# Sequence variants of a minibinder against a SnoaL-like protein

The target is a SnoaL-like domain-containing protein from Mycobacteriales.

Target sequence: MQGWEIDVREQVRQTLSDYTAATDRFDLHALAGCFAPDGVLEFTGGVEPLKGPAAIEAGLGSAMARDPDPHRQAPTHVRHHVSSIRFGSVNRDRVEVSSYFAVHTDVGLDHWGRYRDVLVEGDGRWLFAHRRITVDAFAAASLMR

Starting binder sequence: SDARASLRALFYYYGLYLRDGKATSPEDRRKFIEAYERVIASGVDEDYFADLKRVYREMLAMQ

This is the structural model for those sequences.
Amino acid sequence: MQGWEIDVREQVRQTLSDYTAATDRFDLHALAGCFAPDGVLEFTGGVEPLKGPAAIEAGLGSAMARDPDPHRQAPTHVRHHVSSIRFGSVNRDRVEVSSYFAVHTDVGLDHWGRYRDVLVEGDGRWLFAHRRITVDAFAAASLMR
Amino acid sequence: SDARASLRALFYYYGLYLRDGKATSPEDRRKFIEAYERVIASGVDEDYFADLKRVYREMLAMQ
């Protein structure tokens, strides 16, 4: 493996981690900053894809602004555990990568699924051109359905 | 618990701000401020929630 490819793989891993850290802090502004200007956030299952950081931030904010249910608990912590990171094509300006996520909250294992990602390089940064999120299951006690 | 109810309210009004920005109503801004202060009073680390802290300061400046 060439040195440039090692550097690319490590920078991509950094962006995967930056997204995770932002999500776990509920920092939707920093999360949106992980995307390229025309980057797309997509959820499998019929929600319109969100294009560009501004639309991503506002769209996730809208999802967070659901009417309160007095019988539904809010999580006091969220931890995304990303694993089985598998690189597909790796080029100097474009990378394909997939992974699993498992989310723990106050209830333990809350939900889990898959990321399918494309990242691009611009001005020394690796940013999502596309992140497709598939939630495979929610625990019955999930706080984040 | 009171902490969980405050977190639920905080994230709801934070989401409204991220959706609406400066068009957020004065009442919704006040609700965010109240929820944030209750969460911080419960011992939550402000620096861990840096964007909530940024929004809180912005909303105080609008009062």

Every structure and every effect on binding reported here comes from computation, not experiment.

## 1. A23S

When A23S is introduced, the predicted complex is tighter than with the starting design. Neither alanine nor serine holds a steady target contact from this binder loop. The effect may be indirect, since neighbouring Lys22 gains a hydrogen bond to target His29 and a salt bridge to target Glu57. This variant becomes the reference, on which further changes are made.

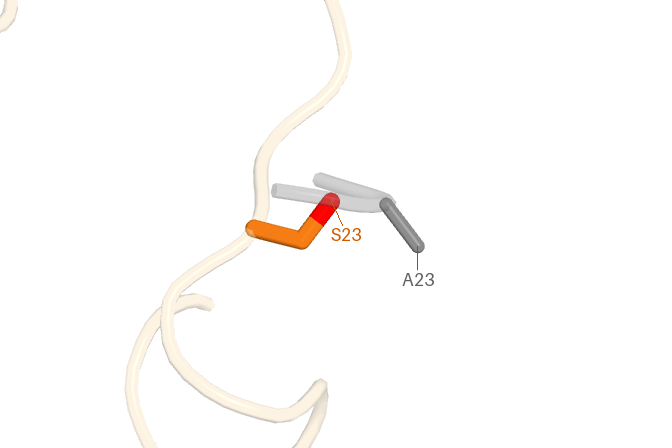
A23S, with the old side chain gray and the new one orange; target residues, blue in other close-ups, are too distant to appear. Only one of the repeated predictions is pictured each time, with dashes for its possible hydrogen bonds; the discussion ignores those that don't recur across predictions.

## 2. R4E, R19F, F49L and D51N

The R4E/R19F/F49L/D51N variant is predicted to bind far less tightly than the reference and is discarded. It cannot be placed reliably on the target. In the reference, binder Arg4 forms a salt bridge with target Asp106, while Arg19, Phe49 and Asp51 meet target Ser62, Phe26 and Asp27, respectively. Glutamate could repel Asp106, but its effect is not isolated.

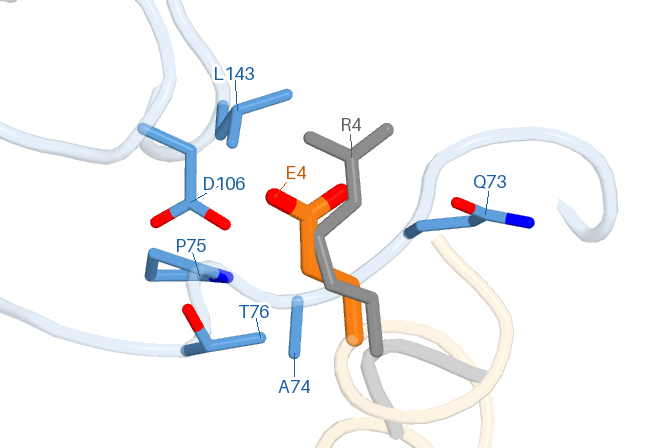
R4E, laid onto the earlier pose, near target Gln73, Ala74 and Asp106.

## 3. L18Y

The L18Y variant is expected to bind the target far better. In binder helix 1, leucine contacts target Leu28, Glu57 and Gly61. Tyrosine lies along target Glu57, Ala58, Gly61 and Ser62 and hydrogen-bonds to Glu57. The small residues of this target helix probably leave room for a flat ring, while the carboxylate suits its hydroxyl. L18Y is carried forward.

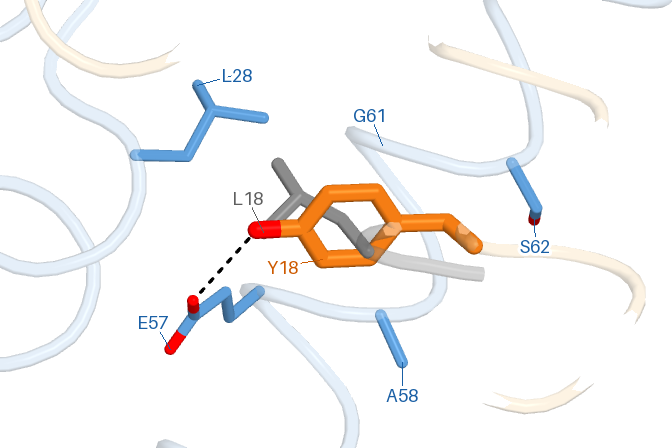
L18Y beside target Leu28, Glu57, Ala58, Gly61 and Ser62.

## 4. F11V

Predicted binding after F11V is far weaker, so Phe11 stays. Valine at this helix 1 position keeps contact with target Phe26 and Met64 but not Ala74, and binder Arg4 loses its backbone hydrogen bond with Ala74. A short, β-branched side chain probably fills this hydrophobic site poorly and is also less favourable in a helix.

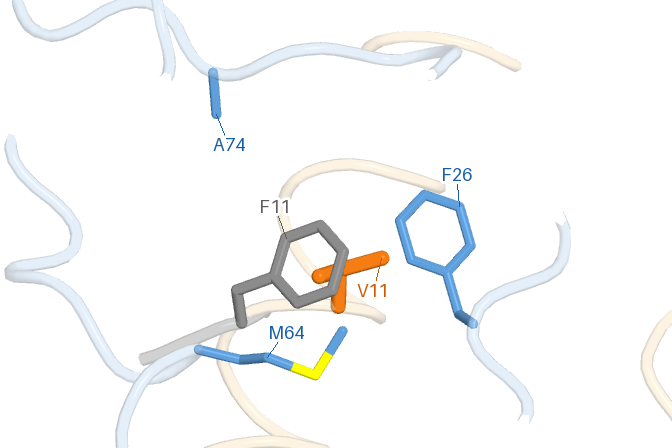
F11V with target Phe26, Met64 and Ala74.

## 5. L16A and Y48F

When L16A and Y48F are introduced, the modelled complex is far weaker, and neither is kept. Shortening Leu16 in binder helix 1 removes most of its contact with target Ala65. Binder loop residue 48 only grazes target Asp24, Arg25, Phe26 and Arg79 with either ring. Binder Arg4 again loses its hold on target Ala74, but the contacts do not show which change is responsible.

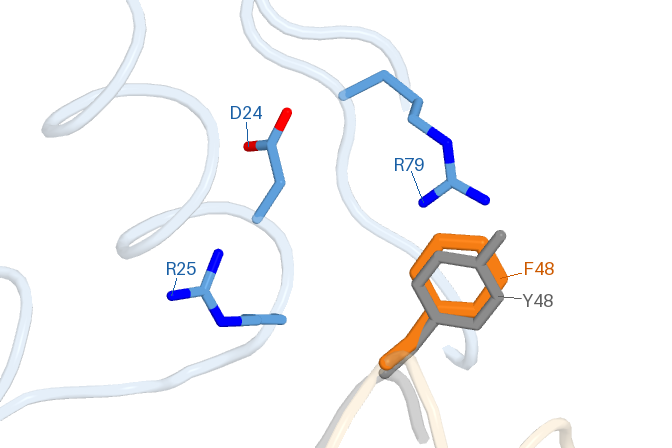
Y48F near target Asp24, Arg25 and Arg79.

## 6. Y14F and Y48N

The Y14F/Y48N variant is predicted to bind more tightly than the reference. In binder helix 1, Phe14 keeps the tyrosine's contacts with target Phe26, Leu28 and Met64, though not Gly61. Asn48 replaces a loosely engaged ring, rests against target His77, and hydrogen-bonds to target Arg79 and the Thr76 backbone. Either these bonds or the removal of a hydroxyl from hydrophobic surroundings could help. Both changes are retained.

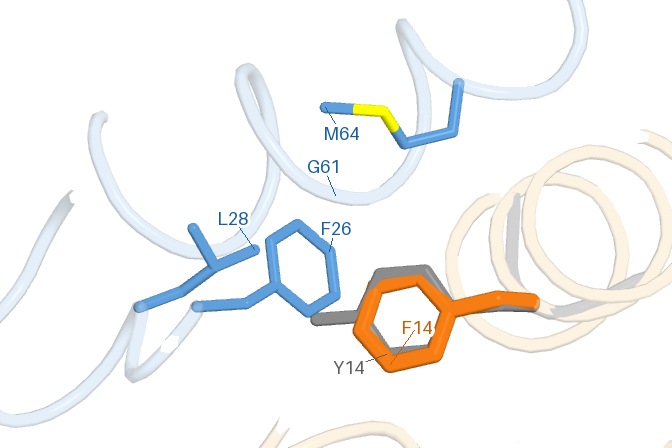
Y14F among target Phe26, Leu28, Gly61 and Met64.

## 7. D51S

The D51S variant is expected to bind about as well as the reference, which stands. Asp51, in binder helix 3, lies near the acidic target residues Asp27 and Glu57. Serine removes the like charge and preserves hydrogen bonding to the backbone of target Phe26 and Leu28, while binder Arg54 gains a salt bridge with Asp27. These seemingly favourable differences bring no clear gain.

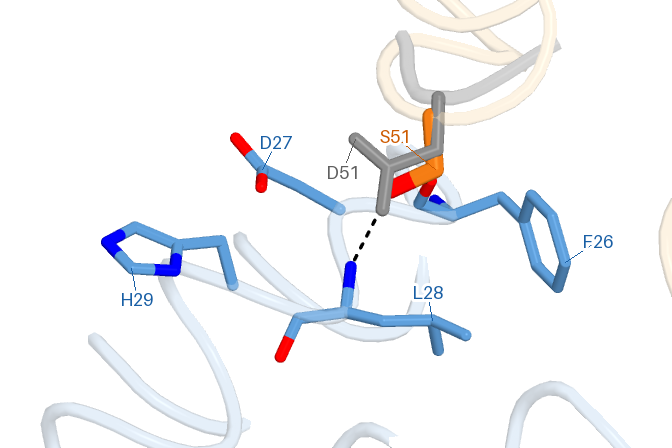
D51S beside target Phe26, Asp27, Leu28 and His29.

## 8. A5T

Computed binding after A5T is essentially the same, and the change is not adopted. Both side chains merely brush target Gln73 from binder helix 1, suggesting a peripheral position. Binder Arg8 trades a hydrogen bond to the target backbone at Arg72 for one at Asp67.

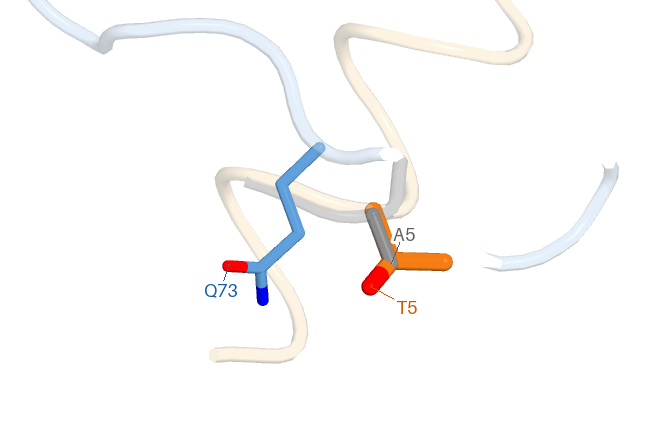
A5T near target Gln73.

## 9. A50R

When A50R is introduced, predicted affinity is about the same, so Ala50 remains. This helix 3 position keeps its backbone hydrogen bond with target Arg25 and its contact with target Asp27. Arginine adds packing against Arg25, but bringing two positive charges together may cancel the benefit.

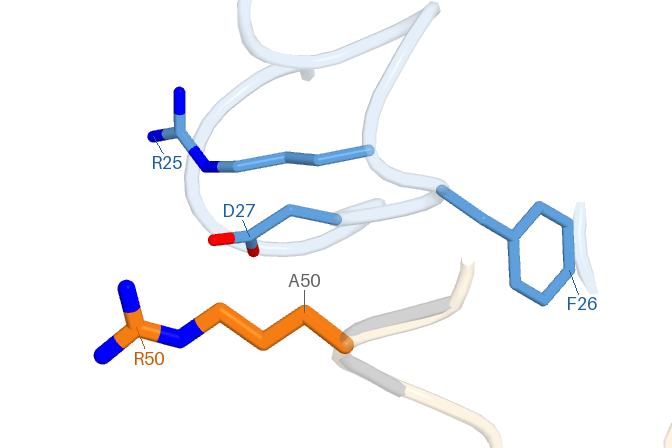
A50R with target Arg25, Phe26 and Asp27.

## 10. A5M

The A5M variant is predicted to bind about as tightly as the reference and is set aside. Methionine reaches target His71 and Gln73, where alanine hardly engages. However, binder Ser1 loses its hydrogen bond to Gln73 and binder Phe14 parts from target Met64, possibly offsetting the added contact.

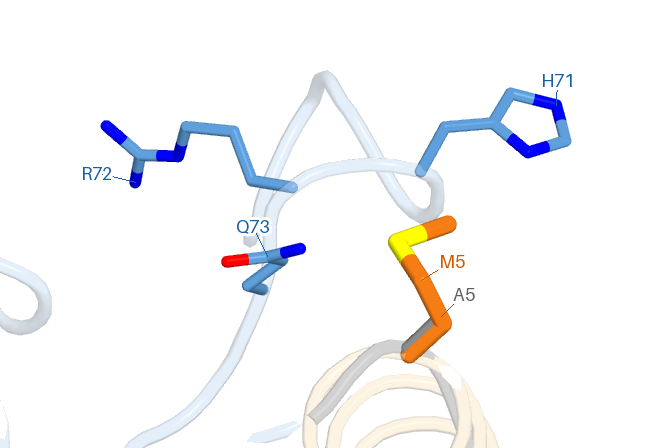
A5M beside target His71, Arg72 and Gln73.

## 11. A5T, R8Y, F11M and D51S

The A5T/R8Y/F11M/D51S variant is expected to bind the target better and becomes the reference. In binder helix 1, Tyr8 keeps the arginine's contacts with target Arg72 and Gln73, adds Ala74, and hydrogen-bonds to the target backbone at Asp67 instead of Arg72. It also removes a positive charge beside Arg72.

Binder Met11 contacts target Phe26 and Met64 but, like valine, misses Ala74, so that loss alone is unlikely to explain F11V. Thr5 stays peripheral, and Ser51 bonds to the target backbone as in variant 7. Because A5T and D51S are each neutral alone, R8Y, F11M or the combination probably supplies the gain.

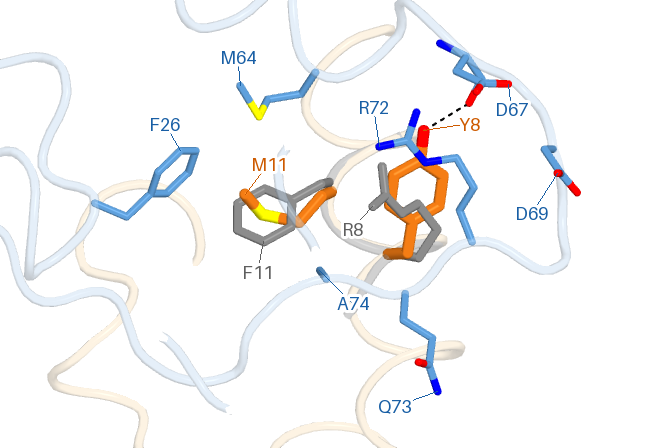
R8Y and F11M with target Phe26, Met64, Asp67, Arg72, Gln73 and Ala74.

## 12. F14L and F49L

Predicted binding after F14L and F49L is far weaker, and both are discarded. Binder Leu14 has no steady hold on the patch around target Phe26, Leu28 and Met64. In the binder loop, Leu49 loses the phenylalanine's contacts with target Phe26 and Thr76 and its backbone hydrogen bond with Arg25. Adjacent Asn48 and Ala50 also lose hydrogen bonds, suggesting that the whole segment loosens.

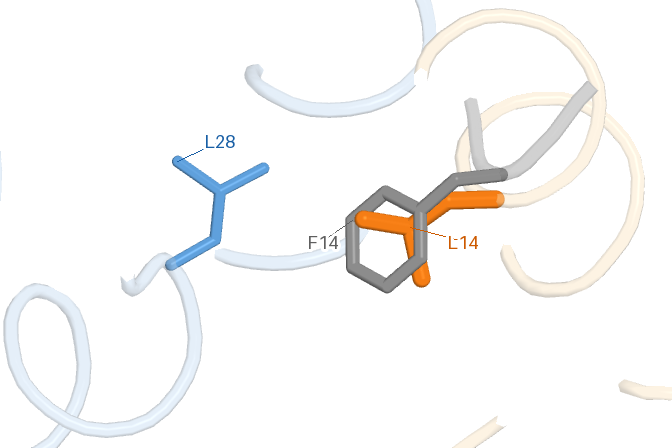
F14L near target Leu28, with the old binder laid onto the new pose.

## 13. F14W

When F14W is introduced, the modelled complex is weaker, so Phe14 stays. Tryptophan still meets target Phe26, Leu28 and Met64, but not Gly61. Binder Phe49 and Ser51 lose their backbone pairing with target Arg25 and Phe26, respectively, perhaps because the larger ring displaces this part of the interface.

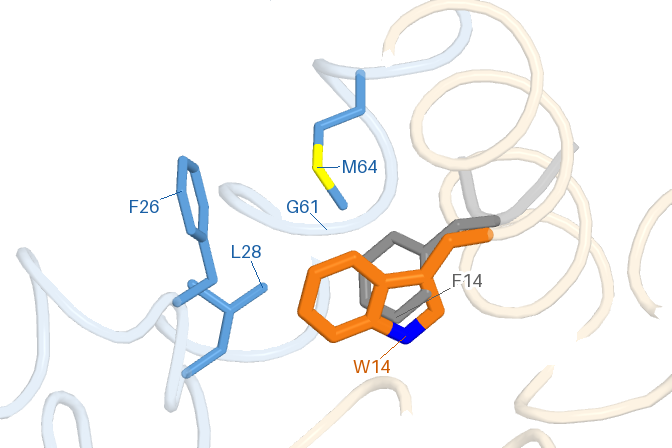
F14W among target Phe26, Leu28, Gly61 and Met64.

## 14. T5W and N48Y

The T5W/N48Y variant is predicted to bind less tightly than the reference and is not kept. Binder Trp5 gains contact with target His71 and Gln73, much as methionine does. Tyr48 leans against target Arg25, giving up the asparagine's hydrogen bonds to target Thr76 and Arg79. Since other changes at position 5 are neutral alone, N48Y is the likelier cause, although it is not isolated.

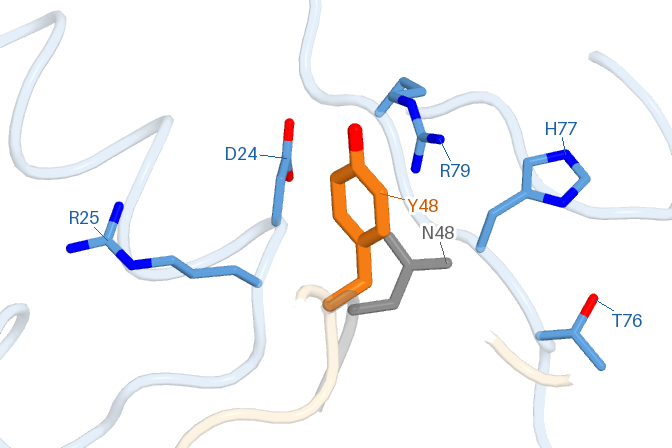
N48Y with target Asp24, Arg25, Thr76, His77 and Arg79.

## 15. F14L

The F14L variant is expected to bind about as well as the reference, which is retained. Leucine keeps contact with target Phe26 and Gly61 but not Leu28 or Met64. Binder Tyr18 and Ser51 now meet Leu28 and may compensate. This tolerance implicates F49L, alone or together with F14L, in the large loss in variant 12.

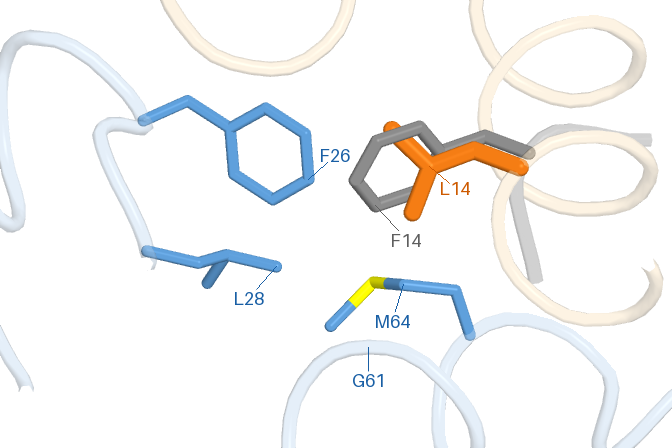
F14L beside target Phe26, Leu28, Gly61 and Met64.

## 16. R4M and Y18A

Computed binding after R4M and Y18A is far weaker, and the reference stands. No reliable binding orientation emerges. Methionine cannot reproduce the salt bridge from binder Arg4 to target Asp106, and alanine lacks the ring and hydroxyl with which Tyr18 engages the target helix at Glu57. Either loss, or both, could be responsible.

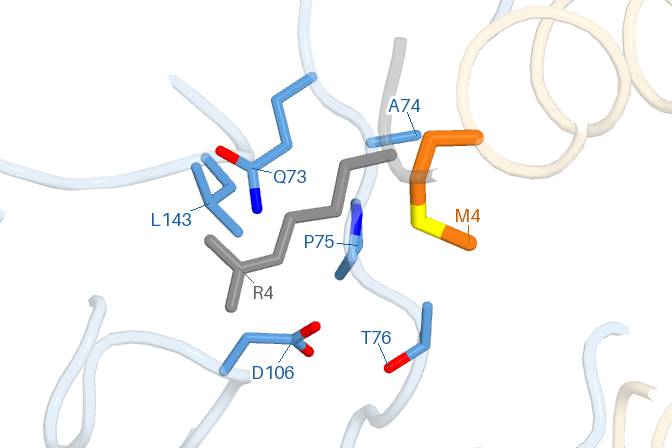
R4M near target Gln73, Ala74 and Asp106.

## 17. M11F, G15A, Y18K and N48Y

When M11F, G15A, Y18K and N48Y are introduced, the predicted complex is far weaker, and none is kept. The variant's placement is too uncertain to assign contacts. It lacks the Tyr18 ring and the Asn48 amide, and a methyl group at binder Gly15, in helix 1, might crowd the target helix around Gly61 and Ala65. M11F restores a residue tolerated earlier, but the individual effects cannot be separated.

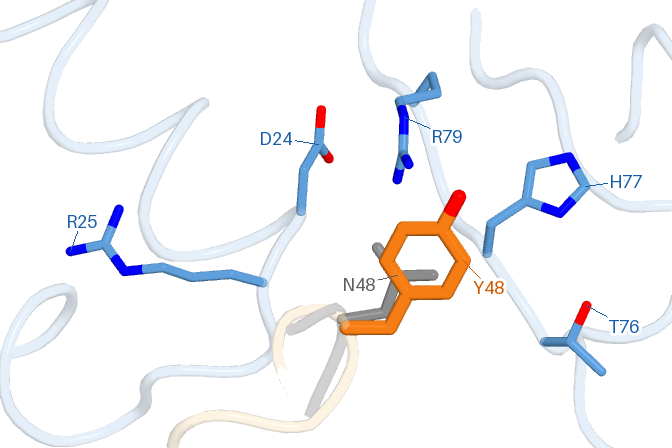
N48Y, laid onto the earlier pose, near target Arg25, Thr76, His77 and Arg79.

## Final design and target preferences

Variant 11 is the best design overall, with a confidently modelled interface and far stronger predicted binding than the starting binder. It carries A5T, R8Y, F11M, Y14F, L18Y, A23S, Y48N and D51S.

Final binder sequence: SDARTSLYALMYYFGLYYRDGKSTSPEDRRKFIEAYERVIASGVDEDNFASLKRVYREMLAMQ

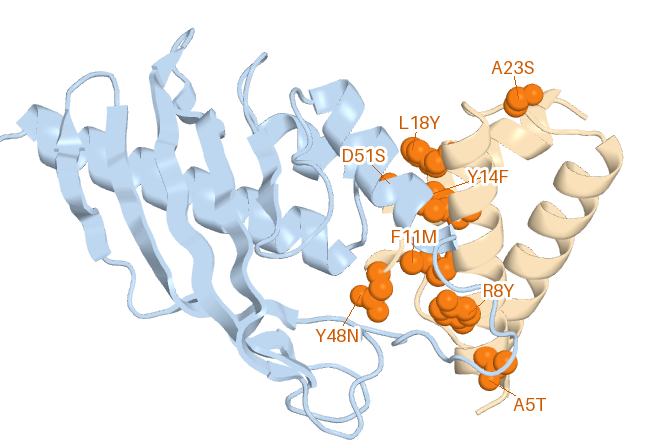
The final complex, with the target pale blue, the binder pale orange and side chains that differ from the start as orange spheres.

The predictions most clearly favour tyrosine at binder position 18, lying along the target helix and bonding to Glu57. Around target Phe26, they favour hydrophobic binder side chains: methionine or phenylalanine at 11, phenylalanine or leucine at 14, and probably phenylalanine at 49. Serine at 23 appears to help indirectly.

Evidence from combined changes is less certain, but supports binder Arg4 opposite target Asp106, Tyr8 along the target loop around Arg72, Leu16 against target Ala65, and Asn48 bonding to target Thr76 and Arg79. Binder residues 49 to 51 pair with the backbone of target Arg25 and Phe26, which may explain why 50 and 51 tolerate the side chains tried. Peripheral position 5 also appears permissive.

The predictions disfavour valine at 11 and tryptophan at 14, as well as combinations that remove Arg4, Leu16, Tyr18 or Phe49 or replace Asn48 with tyrosine.